User: A bulky tryptophan sits on a helix in this site on a GrpB family protein from Akkermansia. How does a 78-residue minibinder meet the surface around it?

Target sequence: MSSRLPDESALPSMNLEELWRLFPVILSDPRPEWAEIYRREKDALESAVPGHCIRRLSHFGSTSVPGLAAKPTIDILLEVGPDSLVFEIPFLVEKCGYREMHRDQEQMRLVLVKGYTEKGFRGQAFHLHVRPWRDWDELYFRDYLAAHPEEARKYAALKRSLKEKFEFNRDAYTEGKTELITAMTRRAREEMPGRYVP

Starting binder: MKVEELREMIEIARQLAAENQEKIDKKIAELKKKGVSDAEDILTDSDQEKLDDLSFLVFILELALSKEIKDEEEEAKS

Folding the sequences together gives this model.
Amino acid sequence: MSSRLPDESALPSMNLEELWRLFPVILSDPRPEWAEIYRREKDALESAVPGHCIRRLSHFGSTSVPGLAAKPTIDILLEVGPDSLVFEIPFLVEKCGYREMHRDQEQMRLVLVKGYTEKGFRGQAFHLHVRPWRDWDELYFRDYLAAHPEEARKYAALKRSLKEKFEFNRDAYTEGKTELITAMTRRAREEMPGRYVP
Amino acid sequence: MKVEELREMIEIARQLAAENQEKIDKKIAELKKKGVSDAEDILTDSDQEKLDDLSFLVFILELALSKEIKDEEEEAKS
């Protein structure tokens, strides 16, 4: 781990803001084809992962809500059981083009990504979240926006305003959304109590 | 972008991701102390989204590094 690099004023010193310029906030107008793109990917995943391991497979995130402006990424939640199978998934879905991005061993969470290569981005981006079968907030948030178009419009307007202000400050963009997401998720759980309990 | 610069950026991104993971771990530990059942299942505020973003940045930078190393190796052979 030790680096013998000299302390040089001539070398670039990146702060967090400069780092985020490599990863600007992207917000796309809604695209009707996102649902079909997910459906095809769902079929591929169901072919790669034995059916008895799959407890629930969901399209979530903003691309799962018709008519909602979104980062153009298909977010997929794969819930498996028993819990120990979470970390077997990378071996099963590698042939679908997924590569591991991050794992949290203690929380039993795994994120894999597809659509990124050394030669650049090609086609559609997918983020596959692998988790135990549980009552996940993200499913309630999705359903709330789908059931309440006026609330979805408020969320879209907030995201557009935050992108305009914070295109190169992802932390501020994320912080700006948090209160609304939390409030909407709480209301969703009140309206649809226990909908995703195993 | 040069190999050295990419390694430095990856180190910074990894450190920031580790700090975010620690925030999440601490929040979950606090919720468990308060008796919140299944604290790990609760959507933790913006820190989880930040961790995902930082992890993705590390992933992309590592792809760029791998490509730059391969390109330098090919240039050295020619």

Expert: The binder's helix 2 runs across that tryptophan, target W20, and the neighbouring strands and loops, while helix 1 touches target L16, L19, D104 and Q107. Every structure and binding change here is a computational prediction, not an observation. Each mutant is built on the best binder so far, called the reference, and compared with it.

User: Binder L51, in helix 2, rests against target H102. How does L51F alter recognition?

Expert: Predicted recognition worsens, so the starting binder remains the reference. F51 still touches H102 and finds no new partner. The larger, stiffer ring may fit less comfortably, though the contacts alone don't explain the loss.

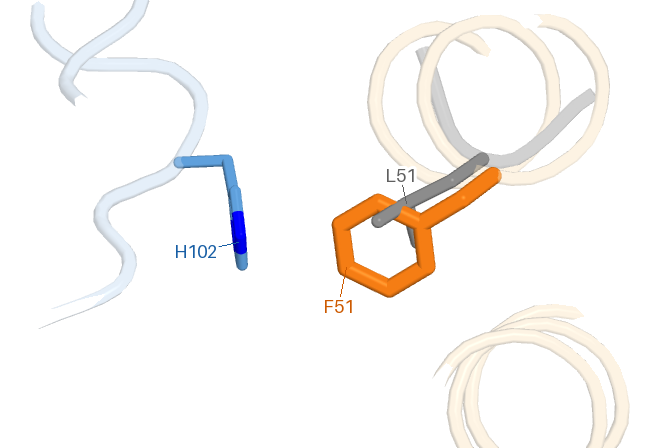
L51F beside target H102, with the old side chain gray, the new one orange and target residues blue. These views use one predicted model apiece and draw its polar contacts as dashes; the description keeps to bonds found in a majority of the models.

User: Binder F56, in helix 2, lies against target M101, Y116 and H127. Does F56E undermine what the reference does well?

Expert: No, it is predicted to build on it, and this mutant becomes the reference. E56 forms a salt bridge with target K71, hydrogen-bonds to Y116 and touches F23 and M101. The pocket looks hydrophobic, but its lysine and tyrosine offer polar partners that a carboxylate can use and a phenyl ring cannot, which probably explains the gain.

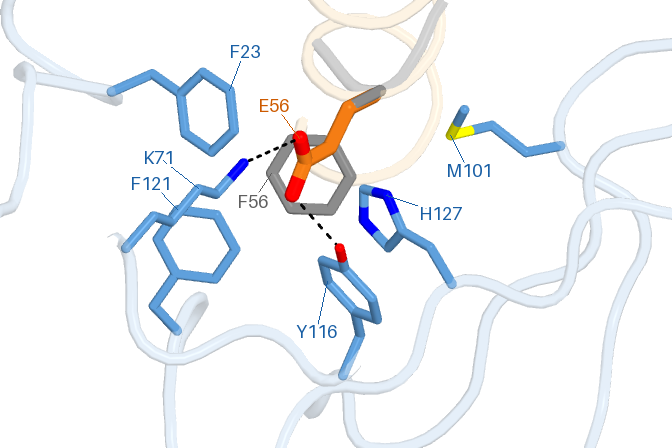
F56E among target F23, K71, M101, Y116 and H127.

User: Binder Q48, in helix 2, only grazes target R109. With Q48Y, does the binder hold on any differently?

Expert: Not really; the predicted hold is as before, and Q48 stays. The tyrosine lies against R109 and hydrogen-bonds to target D104, but binder E40 loses its backbone hydrogen bond with R109. Gains and losses may cancel.

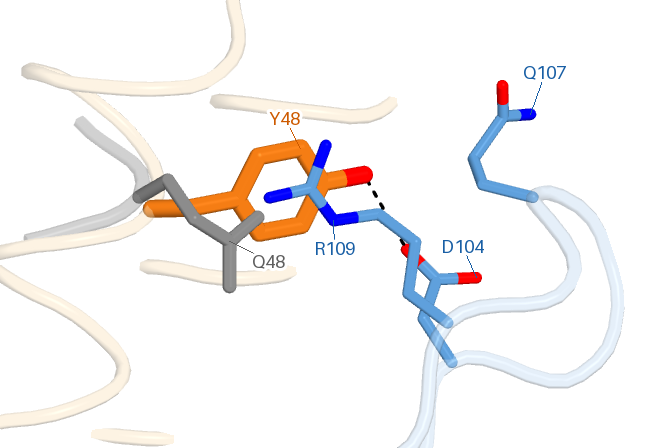
Q48Y near target D104, Q107 and R109.

User: Binder I42, in helix 2, has no lasting target contact. Say what I42V does to the interaction.

Expert: Nothing notable is predicted, and the reference stands. Valine makes no steady contact either, so removing a little bulk here seems harmless.

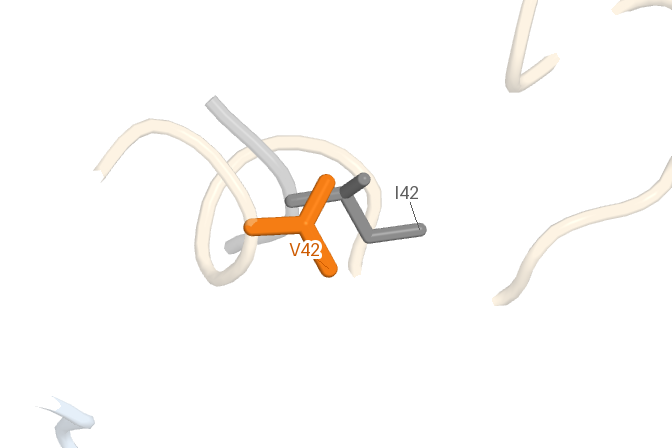
I42V, with no target residue close enough to be drawn.

User: Binder E49, in helix 2, touches target T174 and forms a salt bridge with K177. How does E49K alter recognition?

Expert: Predicted recognition is essentially unchanged, so E49 stays. The lysine keeps the T174 contact but gives up the bridge. That pairing may be worth little, as is common when water competes for the charges.

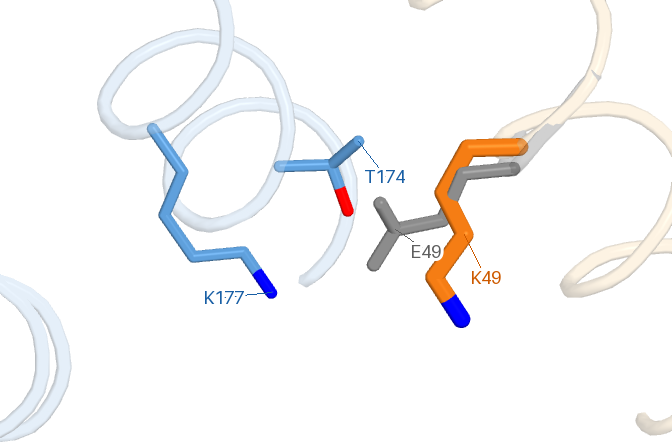
E49K beside target T174 and K177.

User: Binder D53, in helix 2, forms a salt bridge with target R170. Does D53N undermine the reference?

Expert: No, it keeps pace in the predictions, without replacing it. Asparagine loses the bridge but touches target W20 and hydrogen-bonds to T174. A neutral polar group of similar size apparently serves about as well.

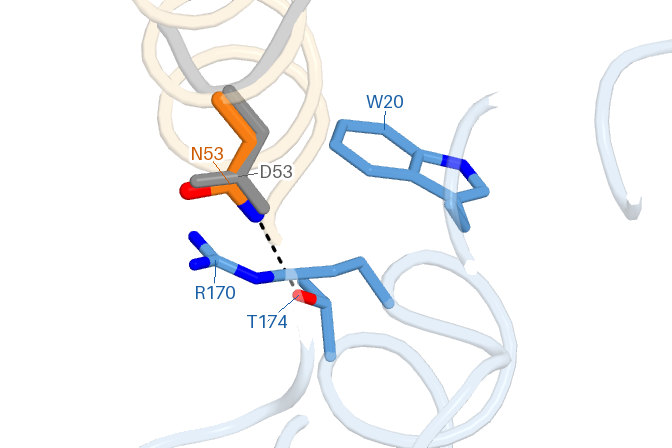
D53N among target W20, R170 and T174.

User: In helix 2, binder A39 has no steady contact, while L57 nestles against target L19, W20 and F23. Does A39G+L57M change the hold?

Expert: The modelled hold is about the same, and neither mutation is kept. G39 just brushes target Q107, and M57 meets the same hydrophobic residues as leucine. Methionine seems to suit that patch, though opposing effects could be hidden within the pair.

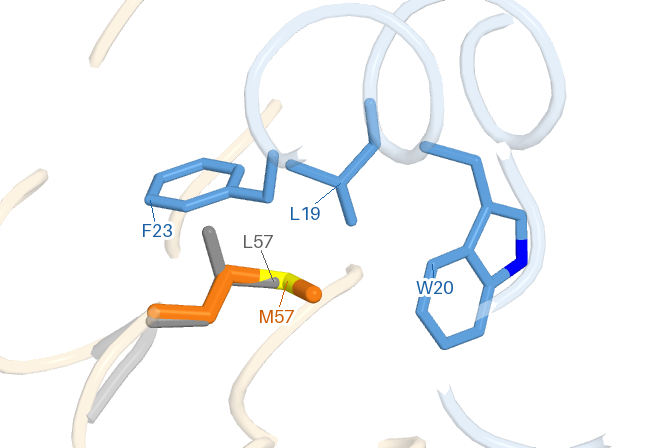
L57M against target L19, W20 and F23.

User: Binder E8, in helix 1, makes no persistent target contact. Say what E8D does.

Expert: The predicted interaction holds, and the reference is unchanged. Aspartate keeps the charge and also lacks a steady partner, so the shorter side chain probably goes unnoticed by the target.

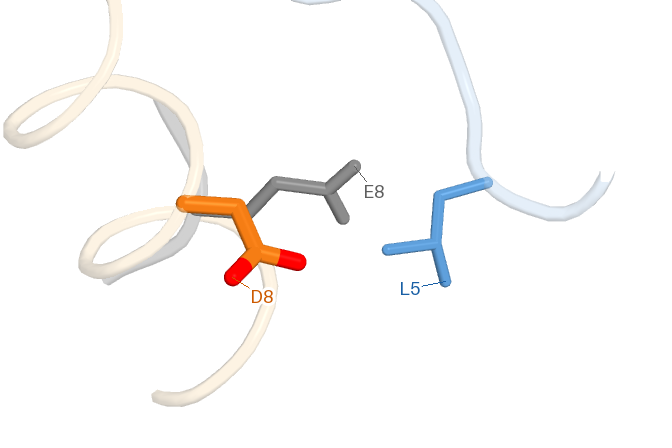
E8D with target L5 nearby.

User: Binder Q21, in helix 1, hydrogen-bonds to target H102 and D104. How does Q21Y alter recognition?

Expert: Predicted recognition worsens sharply, so Q21 stays. Tyrosine still bonds to H102 but loses D104. Glutamine's flexible amide can donate and accept hydrogen bonds, and a long, rigid ring probably cannot reproduce its geometry between these partners.

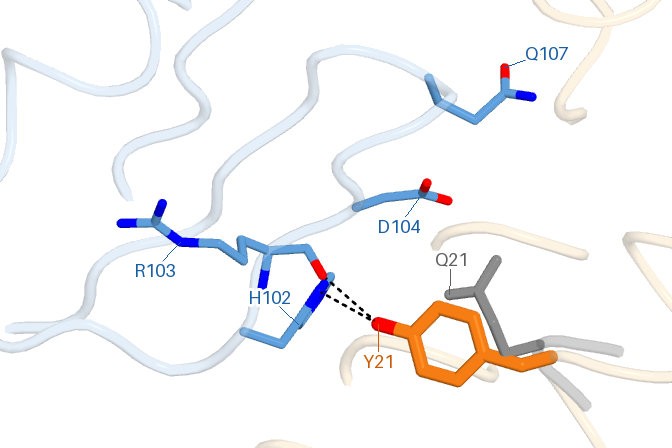
Q21Y near target H102, R103, D104 and Q107.

User: Along with those Q21 bonds, helix 1 has binder I24, which skims target Q107. Does Q21M+I24Y undermine the reference?

Expert: Yes, the predicted loss is large, and both mutations are dropped. M21 has no steady contact, and Y24 only brushes target D104 and Q107. Their effects cannot be separated, but losing the amide's bond to D104 is a plausible cause shared with Q21Y.

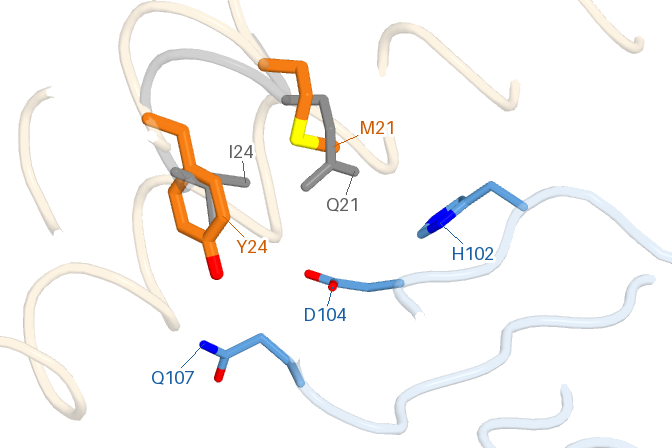
Q21M+I24Y near target H102, D104 and Q107.

User: Binder F59, in helix 2, covers target R99, M101, V113 and Y116. With F59L, does the binder hold on differently?

Expert: Not appreciably in the predictions, and F59 stays. Leucine loses M101 but still reaches the others. This spot seems to accept a hydrophobic side chain without requiring an aromatic ring.

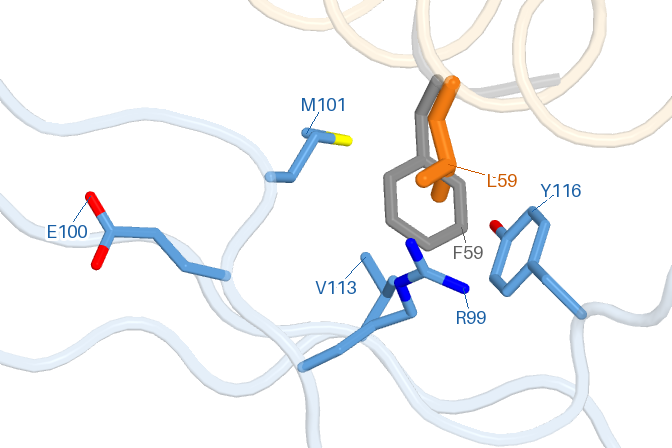
F59L against target R99, M101, V113 and Y116.

User: Return to binder D53 and its salt bridge with target R170. Say what D53R does.

Expert: It loosens the predicted interaction and is discarded. R53 touches target W20 and R170, but places a positive charge close to both K71 and R170. Since neutral asparagine is tolerated, repulsion or extra bulk is a likelier cause than the missing bridge alone.

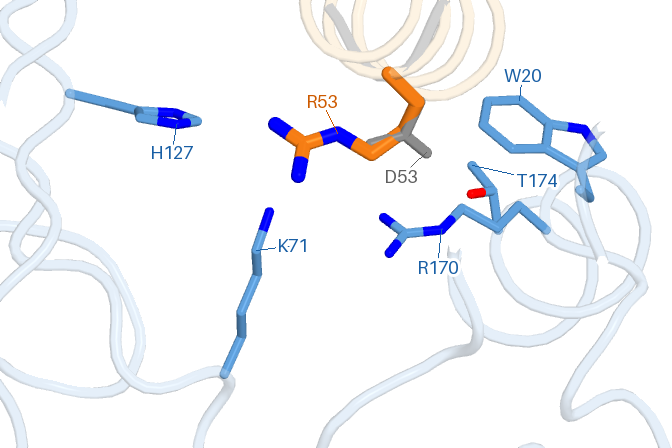
D53R among target W20, K71, H127, R170 and T174.

User: Binder K50, in helix 2, touches target D171 and T174 and forms a salt bridge with E175, while D53 pairs with R170. How does K50Q+D53L alter recognition?

Expert: Recognition is predicted to worsen, so the reference stands. Q50 hydrogen-bonds to D171 and L53 leans on R170, but both bridges are gone. The cost might come from neutralising the lysine, from putting a greasy group beside a charge, or from both.

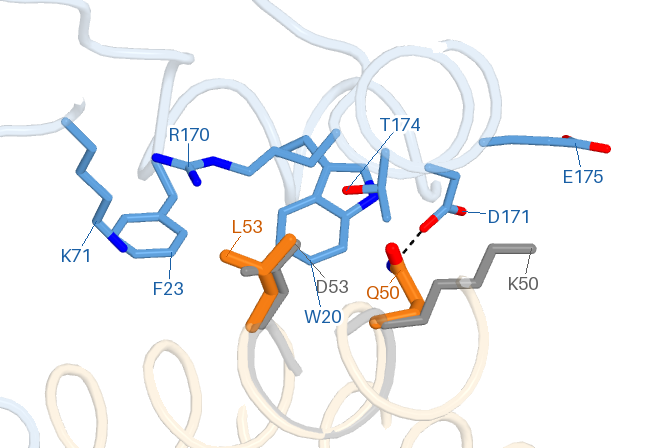
K50Q+D53L near target R170, D171, T174 and E175.

User: Binder I28, in helix 1, sits against target Q107. Does I28V undermine the reference?

Expert: No, it is predicted to keep pace, and I28 stays. Valine hardly reaches Q107, while binder K32 gains a salt bridge with target E106. Either the original contact matters little or the new bridge compensates.

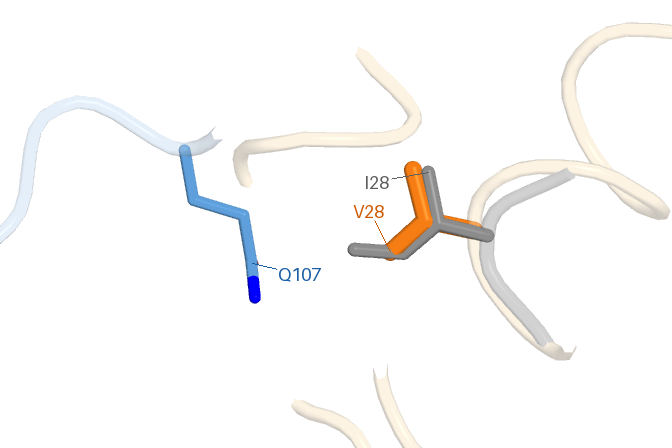
I28V beside target Q107.

User: Binder L61, in helix 2, has only a glancing contact with target L19. Does L61D change the hold?

Expert: Yes, the predicted hold weakens, and L61 stays. D61 just skims target F23. A carboxylate at the rim of a hydrophobic patch may shed water without finding a partner, and aspartate also favors helices less than leucine does.

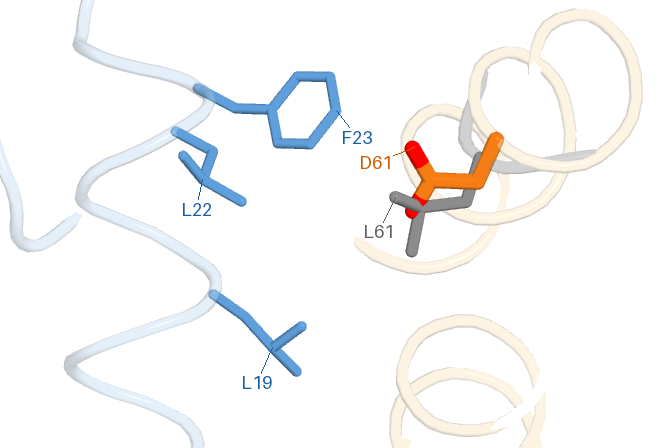
L61D near target L19, L22 and F23.

User: In helix 2, binder D45 has no steady contact, and L57 lies against target L19, W20 and F23. Say what D45R+L57M does.

Expert: It tightens the predicted interaction, and this mutant becomes the reference. R45 lies against target I181, and M57 keeps leucine's contacts while also reaching R170. Binder D41 gains a salt bridge with target R109 and a contact with W136. The longer side chains may cover more surface. L57M brings no net gain alongside A39G, which hints at a role for D45R, but neither is tested alone.

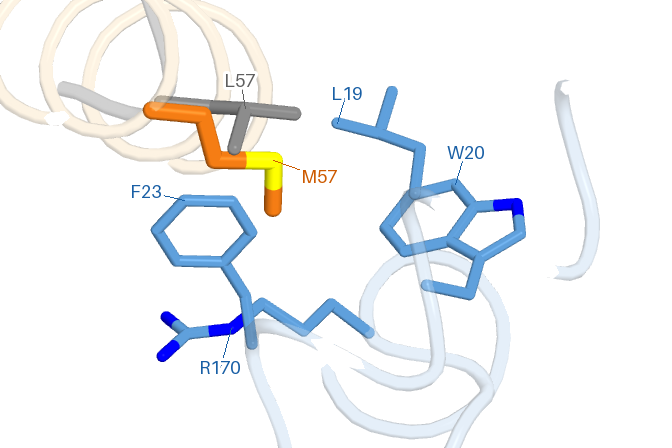
L57M among target L19, W20, F23 and R170.

User: Binder Q48 now rests on target R109, and S66, further along helix 2, hydrogen-bonds to E118. How does Q48Y+S66K alter recognition?

Expert: Predicted recognition is about the same, so neither is adopted. Y48 again bonds to target D104 and touches R109. K66 contacts E118 but loses the hydrogen bond and sits near the positive R99, which may offset any attraction to the glutamate.

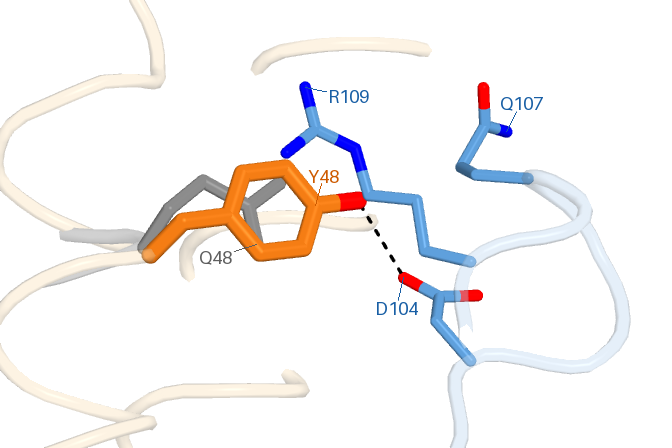
Q48Y next to target D104, Q107 and R109.

User: Binder I60, in helix 2, touches target F23 and Y116, with Q48 still against R109. Does Q48Y+I60M undermine the reference?

Expert: No, it keeps pace in the predictions, and the reference stands. Y48 bonds to target D104 again, and M60 extends to F121 while keeping isoleucine's contacts. Meanwhile, binder Q21 loses its bond to target H102. Added contacts apparently need not bring a net gain.

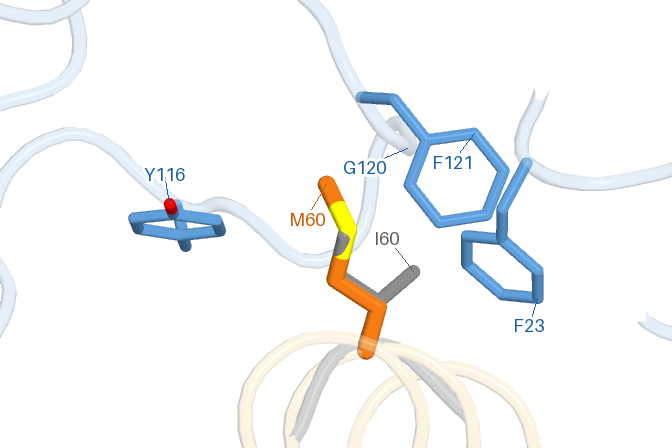
I60M among target F23, Y116, G120 and F121.

User: Which design comes out best overall?

Expert: The one carrying D45R+F56E+L57M, which is predicted to bind far better than the starting binder.

Final binder: MKVEELREMIEIARQLAAENQEKIDKKIAELKKKGVSDAEDILTRSDQEKLDDLSEMVFILELALSKEIKDEEEEAKS

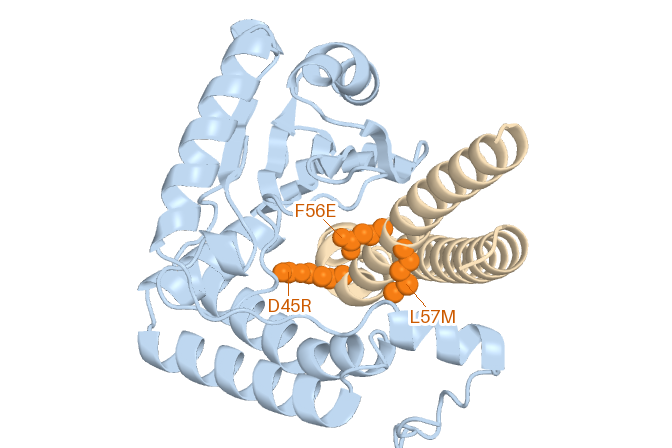
The final complex, with the target pale blue, the binder pale orange and side chains that differ from the start as orange spheres.

User: What does this target want from a binder?

Expert: The predictions favor hydrophobic coverage with well-placed polar groups. Binder position 56 prefers glutamate to phenylalanine, pairing with target K71 and Y116. Position 21 favors glutamine beside target H102 and D104, and both mutants that replace it suffer large predicted losses.

Binder positions 57, 59 and 60 cover the target's L19, W20, F23, V113 and Y116 with hydrophobic side chains, and tolerate some change of shape. The best design combines methionine at 57 with arginine at 45, against target I181. Position 53 suits a small acidic or neutral polar residue near target R170, and lysine at 50, facing target E175, is worth keeping, though its contribution is not isolated.

The predictions argue against tyrosine at binder position 21, phenylalanine at 51, arginine at 53 and aspartate at 61. They give no clear reward for tyrosine at 48, despite its added hydrogen bond, or for the changes tried at 8, 28, 42 and 49.